# Tuning a Nanobody Against a Nocardia C2 Domain-Containing Protein

The target is a C2 domain-containing protein from Nocardia.

Target sequence: MIVWFLAAELGTYSLAQETVMAEINLVLSAQDLPDTDTVGETDPYLKLYVQRAGSWVLATMTEIQKNNLNPRYAPCVVDVGDGEGSALRIEVWDHDRMGSDELVGKAELSVSEFLRAGGNVTLSLPGGGRITVVRE

Starting nanobody, numbered sequentially rather than by an antibody scheme: QVQLQESGGGLVQPGGSLRLSCAASGFKFSSNFMNWVRQAPEKGLEWVSAISGNSGTPYYKDSVKGRFTVSRDNAKNTLYLQMNSLKPEDAAQYYCAKNNGRGAFSYEYRGQGTQVTVSS

Predicted complex (target, then binder):
């Protein structure tokens, strides 16, 4: 259960320091990720960021799925704050066996719109492929 | 204080079965995703299975799907993993785990683990 305390509504608090943070459970997958032309295989993993006060804060990362253009990842928990003004950024990275990891693509979604839509969305990546985000 | 305690590991032959249990306390078990993760001696932590709190929906790593069954008993705050058709590559220390949605690491809260050994 997510509980909000609105100090301004009560007028009795000098500072509303206690915010009940919203944690949501997400199941992430991707489909048809672009095959890189680097030697070896595409080994995708995801980084999830939550936007707070205009800044992106890393919330979690998935495991690496070796040689998989259609990965399905372990469920994760993300703290999305108040939810109404928050956004999620999901970045797809290819783990590079010989050097630095490469960003494959990224997508962003509004947390409030995601939840209002029933918590199941598929986002297109600009360079090809899709990310599916499901709230459990 | 999150507390998780795994049990039910042991030595089994290939093709055998084991049932792992995880007793949980210190958090609202019924509202949390619970995970099974494992670690073999030369490998990092590997996610195996999860089950949602509200719907009881199970999730599996591809290599265990059809062989492992995750379940939970929210009245007893207990997580289970039924492991059938065990293979040598399943040998590992198994942990039940929860994460708090912070930082770059999932599975920050886990127990001491229980050892599963698969050998003839």
């Amino acid at each position: 259960m997510i509980v909000w305390f609105l100090a301004a509504e009560l007028g009795t608090y000098s500072l509303a320091q206690e915010t009940v943070m919203a944690e949501i459970n997400l199941v992430l997958s991707a489909q048809d990720l672009p095959d890189t032309d680097t030697v070896g295989e595409t080994d995708p993993y995801l980084k999830l960021y939550v936007q707070r006060a205009g800044s992106w804060v890393l919330a979690t990362m998935t495991e690496i799925q070796k040689n998989n253009l259609n990965p399905r990842y372990a469920p994760c928990v993300v703290d999305v704050g108040d939810g109404e003004g928050s956004a999620l950024r999901i970045e797809v990275w290819d783990h590079d066996r010989m050097g630095s990891d490469e960003l494959v693509g990224k997508a962003e979604l509004s947390v409030s719109e995601f939840l209002r839509a029933g918590g199941n969305v598929t986002l297109s990546l600009p360079g090809g492929g899709r990310i599916t985000v499901v709230r459990e | 204080q999150v507390q998780l305690q795994e049990s039910g590991g042991g030595l089994v032959q290939p093709g055998g079965s084991l049932r792992l249990s995880c007793a949980a306390s210190g958090f609202k078990f019924s509202s949390n995703f619970m995970n099974w993760v494992r670690q073999a001696p030369e490998k990092g932590l590997e996610w195996v299975s999860a089950i949602s709190g509200n719907s009881g929906t199970p999730y599996y790593k591809d290599s265990v799907k059809g062989r492992f069954t995750v379940s939970r008993d929210n009245a007893k705050n207990t997580l289970y993993l039924q492991m059938n058709s065990l293979k040598p590559e399943d040998a590992a220390q198994y942990y039940c785990a929860k994460n708090n949605g912070r930082g770059a690491f999932s599975y920050e809260y886990r127990g001491q683990g229980t050892q599963v050994t698969v050998s003839s």

Every structure and binding outcome here is a computed prediction, not a measurement.

## Trial 1

The mutation A104G removes the methyl group of the binder's CDR3 residue Ala104, which rests against target Met61. According to the prediction, A104G makes the binder worse at holding the target. The variant cannot be placed reliably, so the cause is uncertain, but glycine may give up a hydrophobic contact and loosen the loop. The starting design remains the current lead.

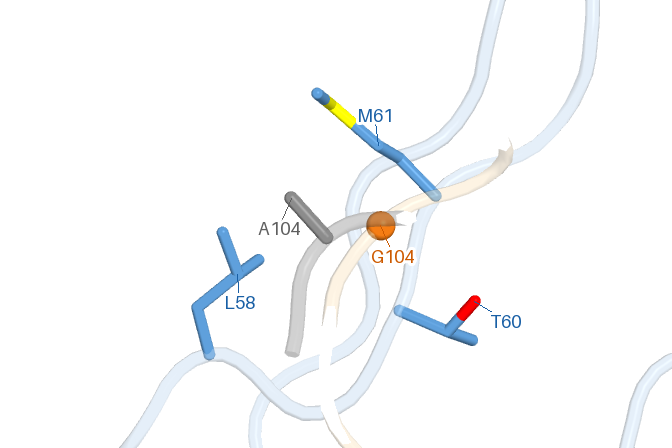
A104G near target Leu58, Thr60 and Met61, with the old side chain in gray, the new one in orange and target residues in blue. The close-ups each come from a single predicted structure, whose polar contacts are dashed; a bond that most other predictions lack is treated as absent in the text.

## Trial 2

This trial combines Y59L in CDR2 with G101S, R102F and G103M in CDR3. Binder Tyr59 lies against target Val27, Pro75 and Glu136, hydrogen-bonding to the last. Gly101 grazes target Ala59, Val77 and Asp79, Arg102 forms a salt bridge with Asp79, and Gly103 shares a backbone hydrogen bond with target Thr60.

The variant is expected to show far weaker binding than the current lead. No dependable binding mode emerges. Leucine cannot supply tyrosine's hydroxyl, nor phenylalanine arginine's charge, but the four effects cannot be separated.

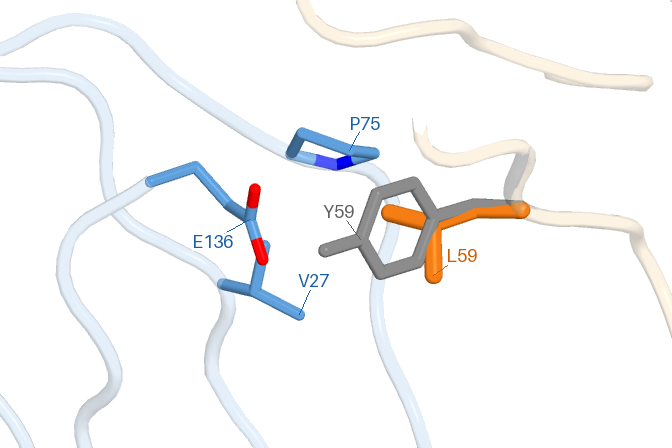
Y59L, superposed on the earlier pose, beside target Val27, Pro75 and Glu136.

## Trial 3

The mutations are S31Y, S55E, G101N and Y107L. Binder Ser31, in CDR1, has no consistent partner, while Ser55 brushes target Glu136, Gly101 the patch around target Val77, and Tyr107 target Ala74.

Engagement of the target is predicted to wane sharply, and the current lead stays. The variant's placement is unresolved, although a new glutamate near Glu136 could plausibly cause repulsion.

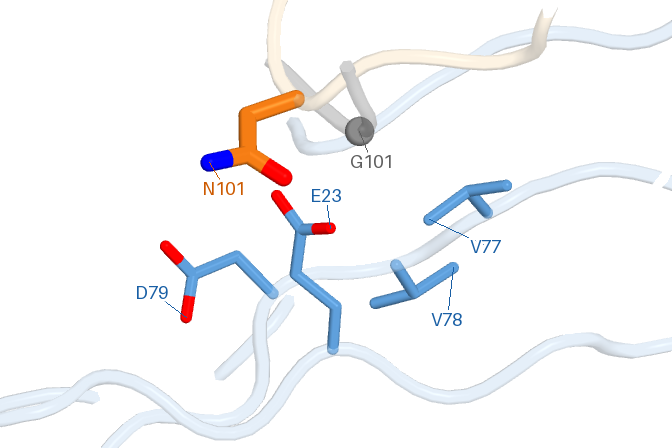
G101N, superposed on the earlier pose, beside target Glu23, Val77, Val78 and Asp79.

## Trial 4

T57N and N99Q alter CDR2 and CDR3, respectively. Binder Thr57 only just reaches target Glu136, and Asn99 sits against target Val77. According to the prediction, the pair makes the binder better at holding the target, and this variant becomes the current lead.

Asn57 now presses against Glu136 and hydrogen-bonds to it, as does the binder's unchanged Ser52. Binder Lys61 gains a hydrogen bond to target Gln65, while Gln99 skims target Pro75, Cys76 and Val77. Surrounding an acidic residue with hydrogen-bond donors is a likely benefit, although neither mutation is tested alone.

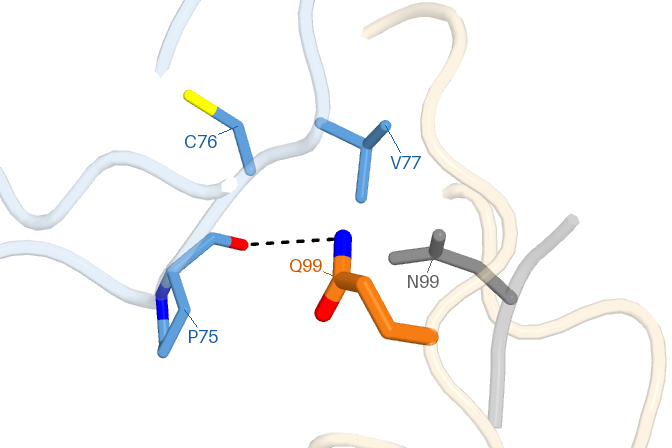
N99Q beside target Pro75, Cys76 and Val77, with the old binder superposed on the new pose.

## Trial 5

Q99S, G101A, R102G and Y107W all fall in CDR3. Binder Gln99 and Gly101 make slight contact around target Val77, Tyr107 grazes target Ala74, and Arg102 now lacks a stable partner. The variant is predicted to show weaker binding than the current lead.

The binder shifts. Ala101 settles against target Glu23 and Val77, but the other new residues touch only lightly. Binder Ser52 loses its packing against Glu136, and framework Lys61 and Lys65 lose contacts with target Gln65 and Arg72, respectively. These losses may outweigh the local gain.

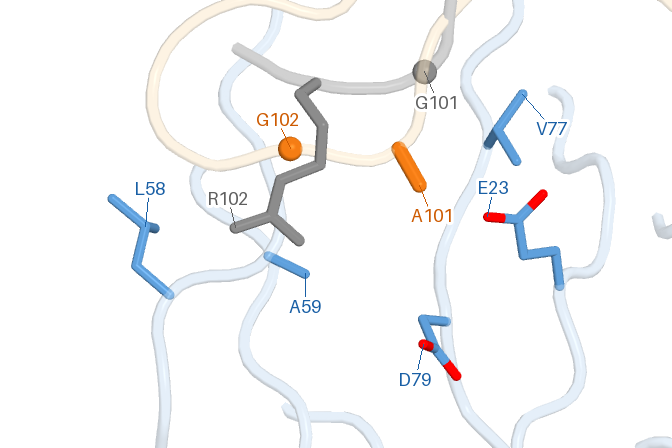
R102G and G101A near target Glu23, Leu58, Ala59, Val77 and Asp79.

## Trial 6

Here S52N and N57K accompany Q99S and R102G. Binder Ser52 and Asn57 both hydrogen-bond to target Glu136, whereas Gln99 makes light contacts and Arg102 no lasting ones. Predicted engagement of the target wanes greatly.

The binder moves, and Asn52 and Lys57 scarcely reach Glu136. Ser99 and Gly102 only skim the surface, and framework contacts with target Gln65, Arg72 and Tyr73 are lost. A complementary charge on lysine apparently cannot stand in for well-positioned short donors, though the CDR3 mutations may share the blame.

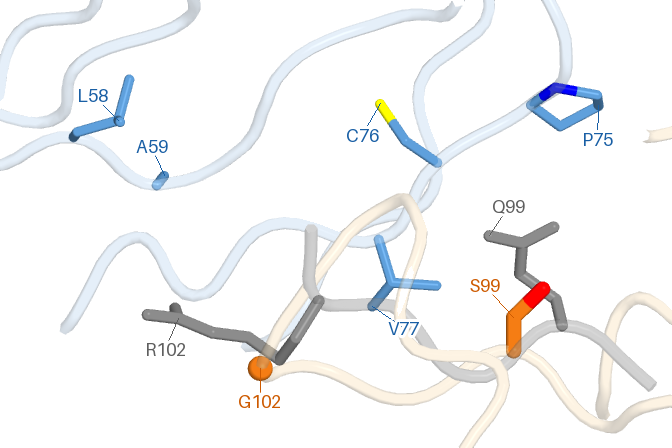
R102G and Q99S near target Leu58, Ala59, Pro75, Cys76 and Val77.

## Trial 7

This trial pairs Y59L with Q99W. Binder Tyr59 leans on target Val27 and hydrogen-bonds to Glu136, while Gln99 lightly meets target Pro75 through Val77. According to the prediction, the mutations make the binder far worse at holding the target.

No trustworthy pose results. The missing tyrosine hydroxyl, crowding by tryptophan, or both could be responsible.

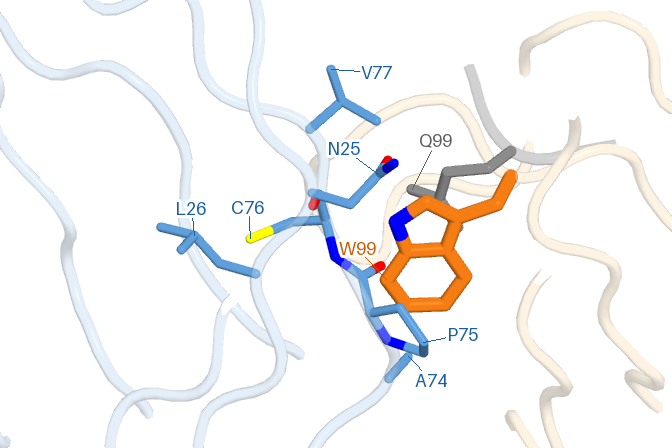
Q99W, superposed on the earlier pose, near target Asn25, Leu26 and Ala74 through Val77.

## Trial 8

R102G alone removes a binder side chain that has no persistent target contact in the current lead. The R102G variant is expected to show weaker binding.

Gly102 grazes target Ala59, Thr60 and Val77, while binder Lys61 and Lys65 lose their contacts with target Gln65 and Arg72. Arginine may help indirectly, by restraining the loop more than glycine does or by attracting an acidic target from a distance.

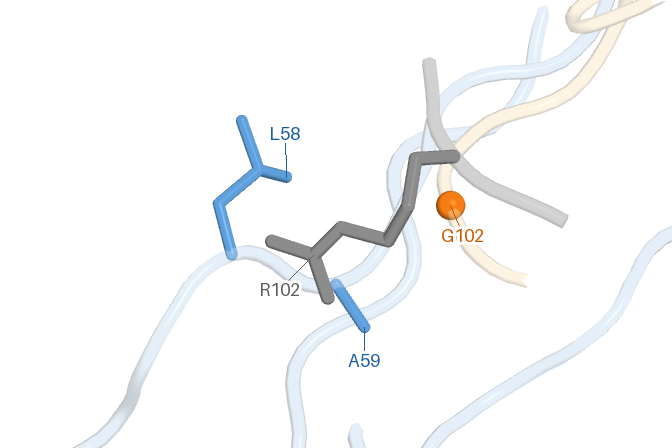
R102G beside target Leu58 and Ala59.

## Trial 9

F33M in CDR1 joins G101S, A104G and F105N in CDR3. Binder Phe33 covers target Asn25, Val27, Pro75 and Glu136, and Phe105 rests on target Glu63. Gly101 brushes target Val77, and Ala104 target Thr60 through Thr62. Engagement of the target is predicted to intensify, so all four mutations enter the current lead.

In a shifted pose, Met33 keeps its predecessor's partners except Val27. Ser101 hydrogen-bonds to target Glu23 and lies against Val77. Asn105 fits against target Thr60, Cys76 and Val77, hydrogen-bonding to the Val77 backbone. These polar interactions may repay the loss of framework contacts with target Gln65, Arg72 and Tyr73. A104G, unfavorable alone, is either offset or better suited to the altered loop.

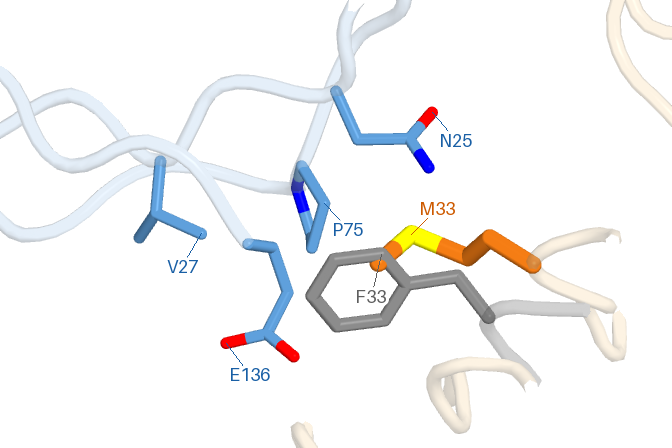
F33M among target Asn25, Val27, Pro75 and Glu136.

## Trial 10

The mutations are S52T, S55F, Q99N and G104A. Binder Ser52 hydrogen-bonds to target Glu136, which Ser55 grazes. Gln99 now hydrogen-bonds to the target's Pro75 backbone, and Gly104 skims target Ala59 and Thr60. According to the prediction, this set makes the binder far worse at holding the target.

Thr52 contacts Glu136 without the hydrogen bond, and Phe55 finds no regular partner. Asn99 and Ala104 meet target Val77 and Met61, respectively, but the bonds to the Pro75 and Val77 backbones vanish. Even conservative substitutions may spoil hydrogen-bond geometry.

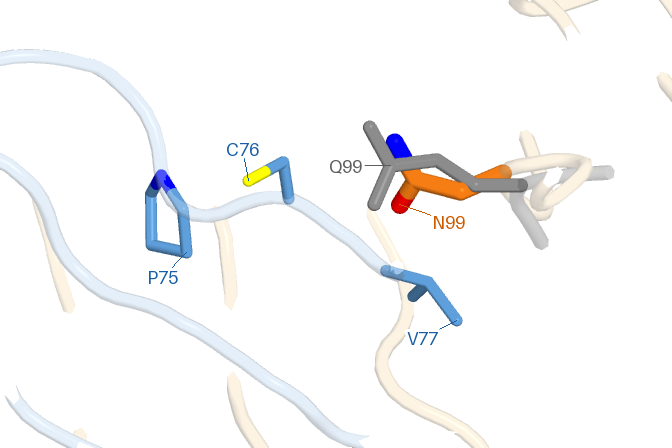
Q99N beside target Pro75, Cys76 and Val77.

## Trial 11

R102G is applied to the current lead, in which binder Arg102 again forms a salt bridge with target Asp79. The variant is predicted to show much weaker binding.

Its position on the target is uncertain, but glycine cannot form that bridge. This may explain why the same mutation costs more here than in trial 8.

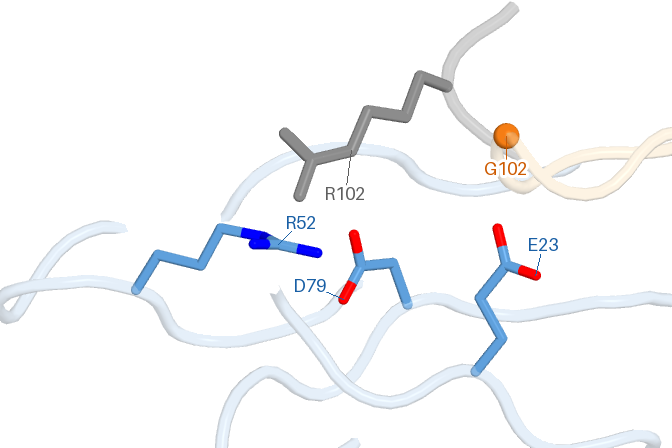
R102G near target Glu23, Arg52 and Asp79.

## Trial 12

This trial introduces S52Q, Y59W, S101I and G104M. Binder Ser52 and Tyr59 hydrogen-bond to target Glu136, and Ser101 to target Glu23, while Gly104 lightly meets target Ala59 and Thr60. Modeled engagement of the target wanes steeply.

No convincing complex emerges. Every replacement is larger and three remove a hydroxyl, so crowding and lost hydrogen bonds are both plausible.

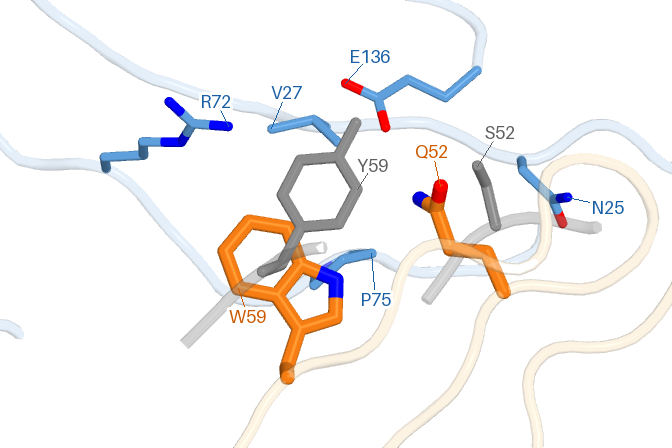
Y59W and S52Q near target Asn25, Val27, Arg72, Pro75 and Glu136.

## Trial 13

Q99M, S101N, G104K and N105M reshape CDR3. Binder Gln99, Ser101 and Asn105 hydrogen-bond to target Pro75, Glu23 and Val77, respectively, and Gly104 makes only glancing contacts. According to the prediction, the mutations make the binder scarcely better or worse at holding the target, so the current lead stays.

Those hydrogen bonds disappear as the pose changes, and Lys104 and Met105 have no lasting partners. However, Met99 lies along target Pro75 through Val77, and binder Trp47 and Lys65 regain contact with target Tyr73 and Arg72. Packing seems to compensate for the polar losses.

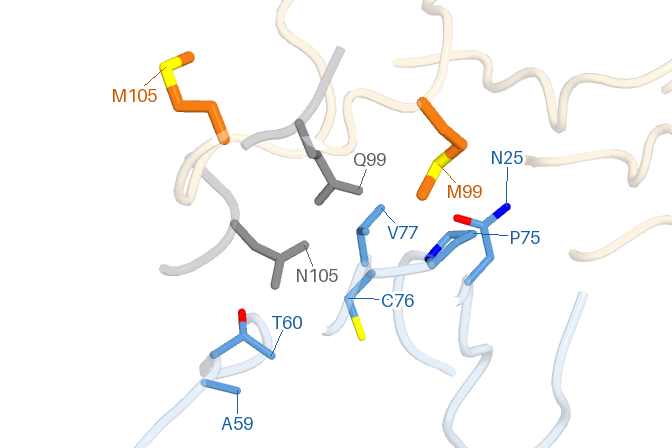
N105M and Q99M near target Asn25, Ala59, Thr60 and Pro75 through Val77.

## Trial 14

S52N and N105F replace binder Ser52, bonded to target Glu136, and Asn105, which contacts target Thr60, Cys76 and Val77. The variant is expected to show far weaker binding than the current lead.

It has no reliable pose. Since earlier leads carry Phe105 and trial 13 tolerates Met105, suspicion leans toward S52N, though phenylalanine may fit the revised loop poorly.

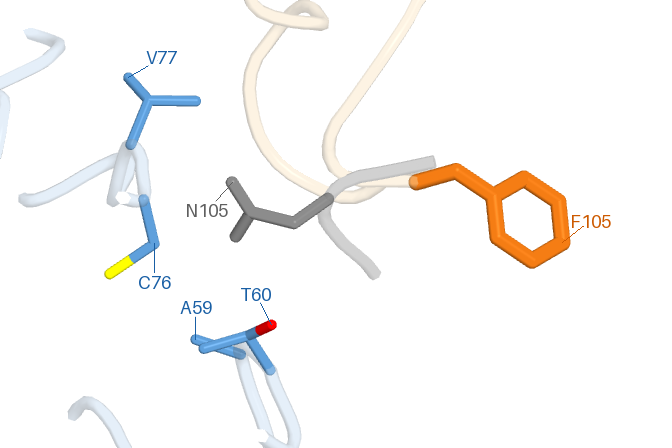
N105F, superposed on the earlier pose, beside target Ala59, Thr60, Cys76 and Val77.

## Trial 15

Y107W enlarges binder Tyr107, which just reaches target Ala74. Engagement of the target is expected to wane sharply.

Trp107 sits more closely against Ala74, binder Gln99 gains contact with target Cys76, and binder Ser106 hydrogen-bonds to target Thr60. Meanwhile, Asn105 releases Cys76 and Val77. The larger ring may rearrange CDR3, but this mixed exchange does not explain so large a penalty.

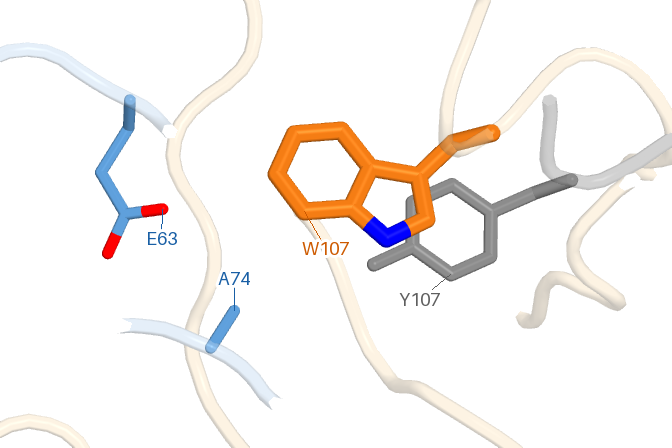
Y107W beside target Glu63 and Ala74.

## Trial 16

The mutations are M33V, N57H, Y59E and N105M. Binder Met33, Asn57 and Tyr59 all contact target Glu136, the latter two with hydrogen bonds, while Asn105 bonds to the target's Val77 backbone. According to the prediction, the combination makes the binder much worse at holding the target.

The binding geometry is unresolved. Glu59 could repel Glu136 while also giving up aromatic packing, although its effect is not isolated.

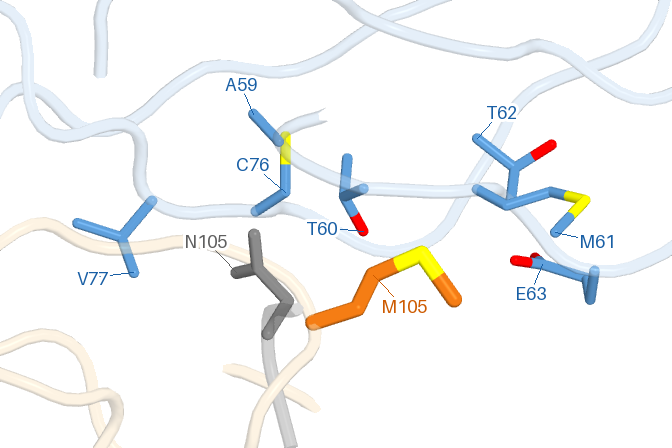
N105M, superposed on the earlier pose, near target Ala59 through Glu63, Cys76 and Val77.

## Trial 17

E108P replaces binder Glu108, a CDR3 residue with no consistent target contact. The E108P variant is predicted to show stronger binding than the current lead, and it takes over that role.

Pro108 also lacks a regular partner, and binder Asn105 loses its contacts with target Cys76 and Val77, so contacts do not explain the gain. Proline may restrict the loop's motion, or removing a negative charge may ease the approach to an acidic target.

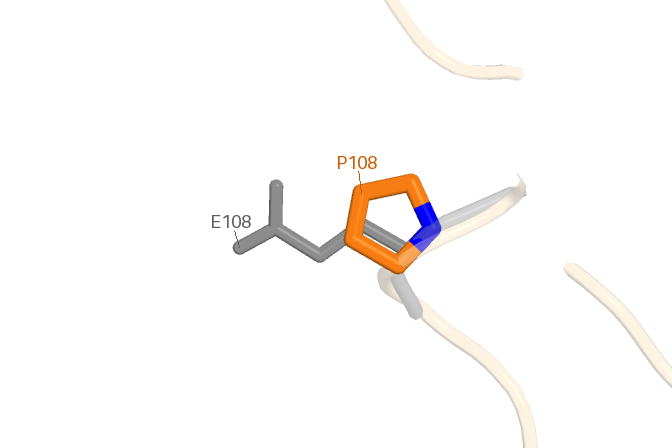
E108P, with the old binder superposed on the new pose and no target residue near enough to draw.

## The final design

The best design comes from trial 17 and carries F33M, T57N, N99Q, G101S, A104G, F105N and E108P. Its predicted binding is far better than that of the starting nanobody, and its interface is modeled with confidence.

Final sequence: QVQLQESGGGLVQPGGSLRLSCAASGFKFSSNMMNWVRQAPEKGLEWVSAISGNSGNPYYKDSVKGRFTVSRDNAKNTLYLQMNSLKPEDAAQYYCAKQNSRGGNSYPYRGQGTQVTVSS

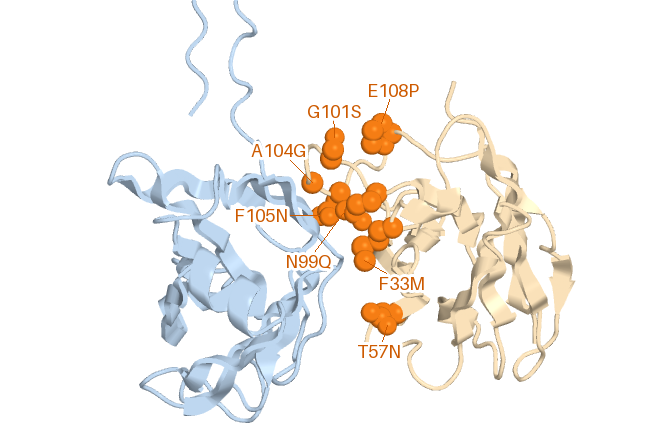
The whole final complex, with the target in pale blue, the binder in pale orange and side chains that differ from the start as orange spheres.

## What this target wants from a binder

The predictions favor neutral hydrogen-bond donors around target Glu136: a small hydroxyl at binder position 52, an amide at 57, and tyrosine at 59, whose ring also covers target Val27. Every variant replacing Ser52, Asn57 or Tyr59 fares far worse, although each includes other mutations.

They also favor nonpolar packing around target Pro75, supplied by binder Met33, Trp47 and Ala50. Position 99 suits a long, unbranched side chain such as glutamine, which bonds to the Pro75 backbone and reaches target Val77. In the binder's framework, acidic Asp62 pairs with target Arg72 and hydrogen-bonds to target Asn68.

Elsewhere in CDR3, single mutations support Arg102 over glycine, Tyr107 over tryptophan and Pro108 over glutamate, although none is a principal contact in the final complex. The hydrogen bonds of Ser101 and Asn105 appear replaceable. Overall, the predictions argue against disturbing the donors around Glu136, placing acidic residues near it, or adding bulk merely to make more contact.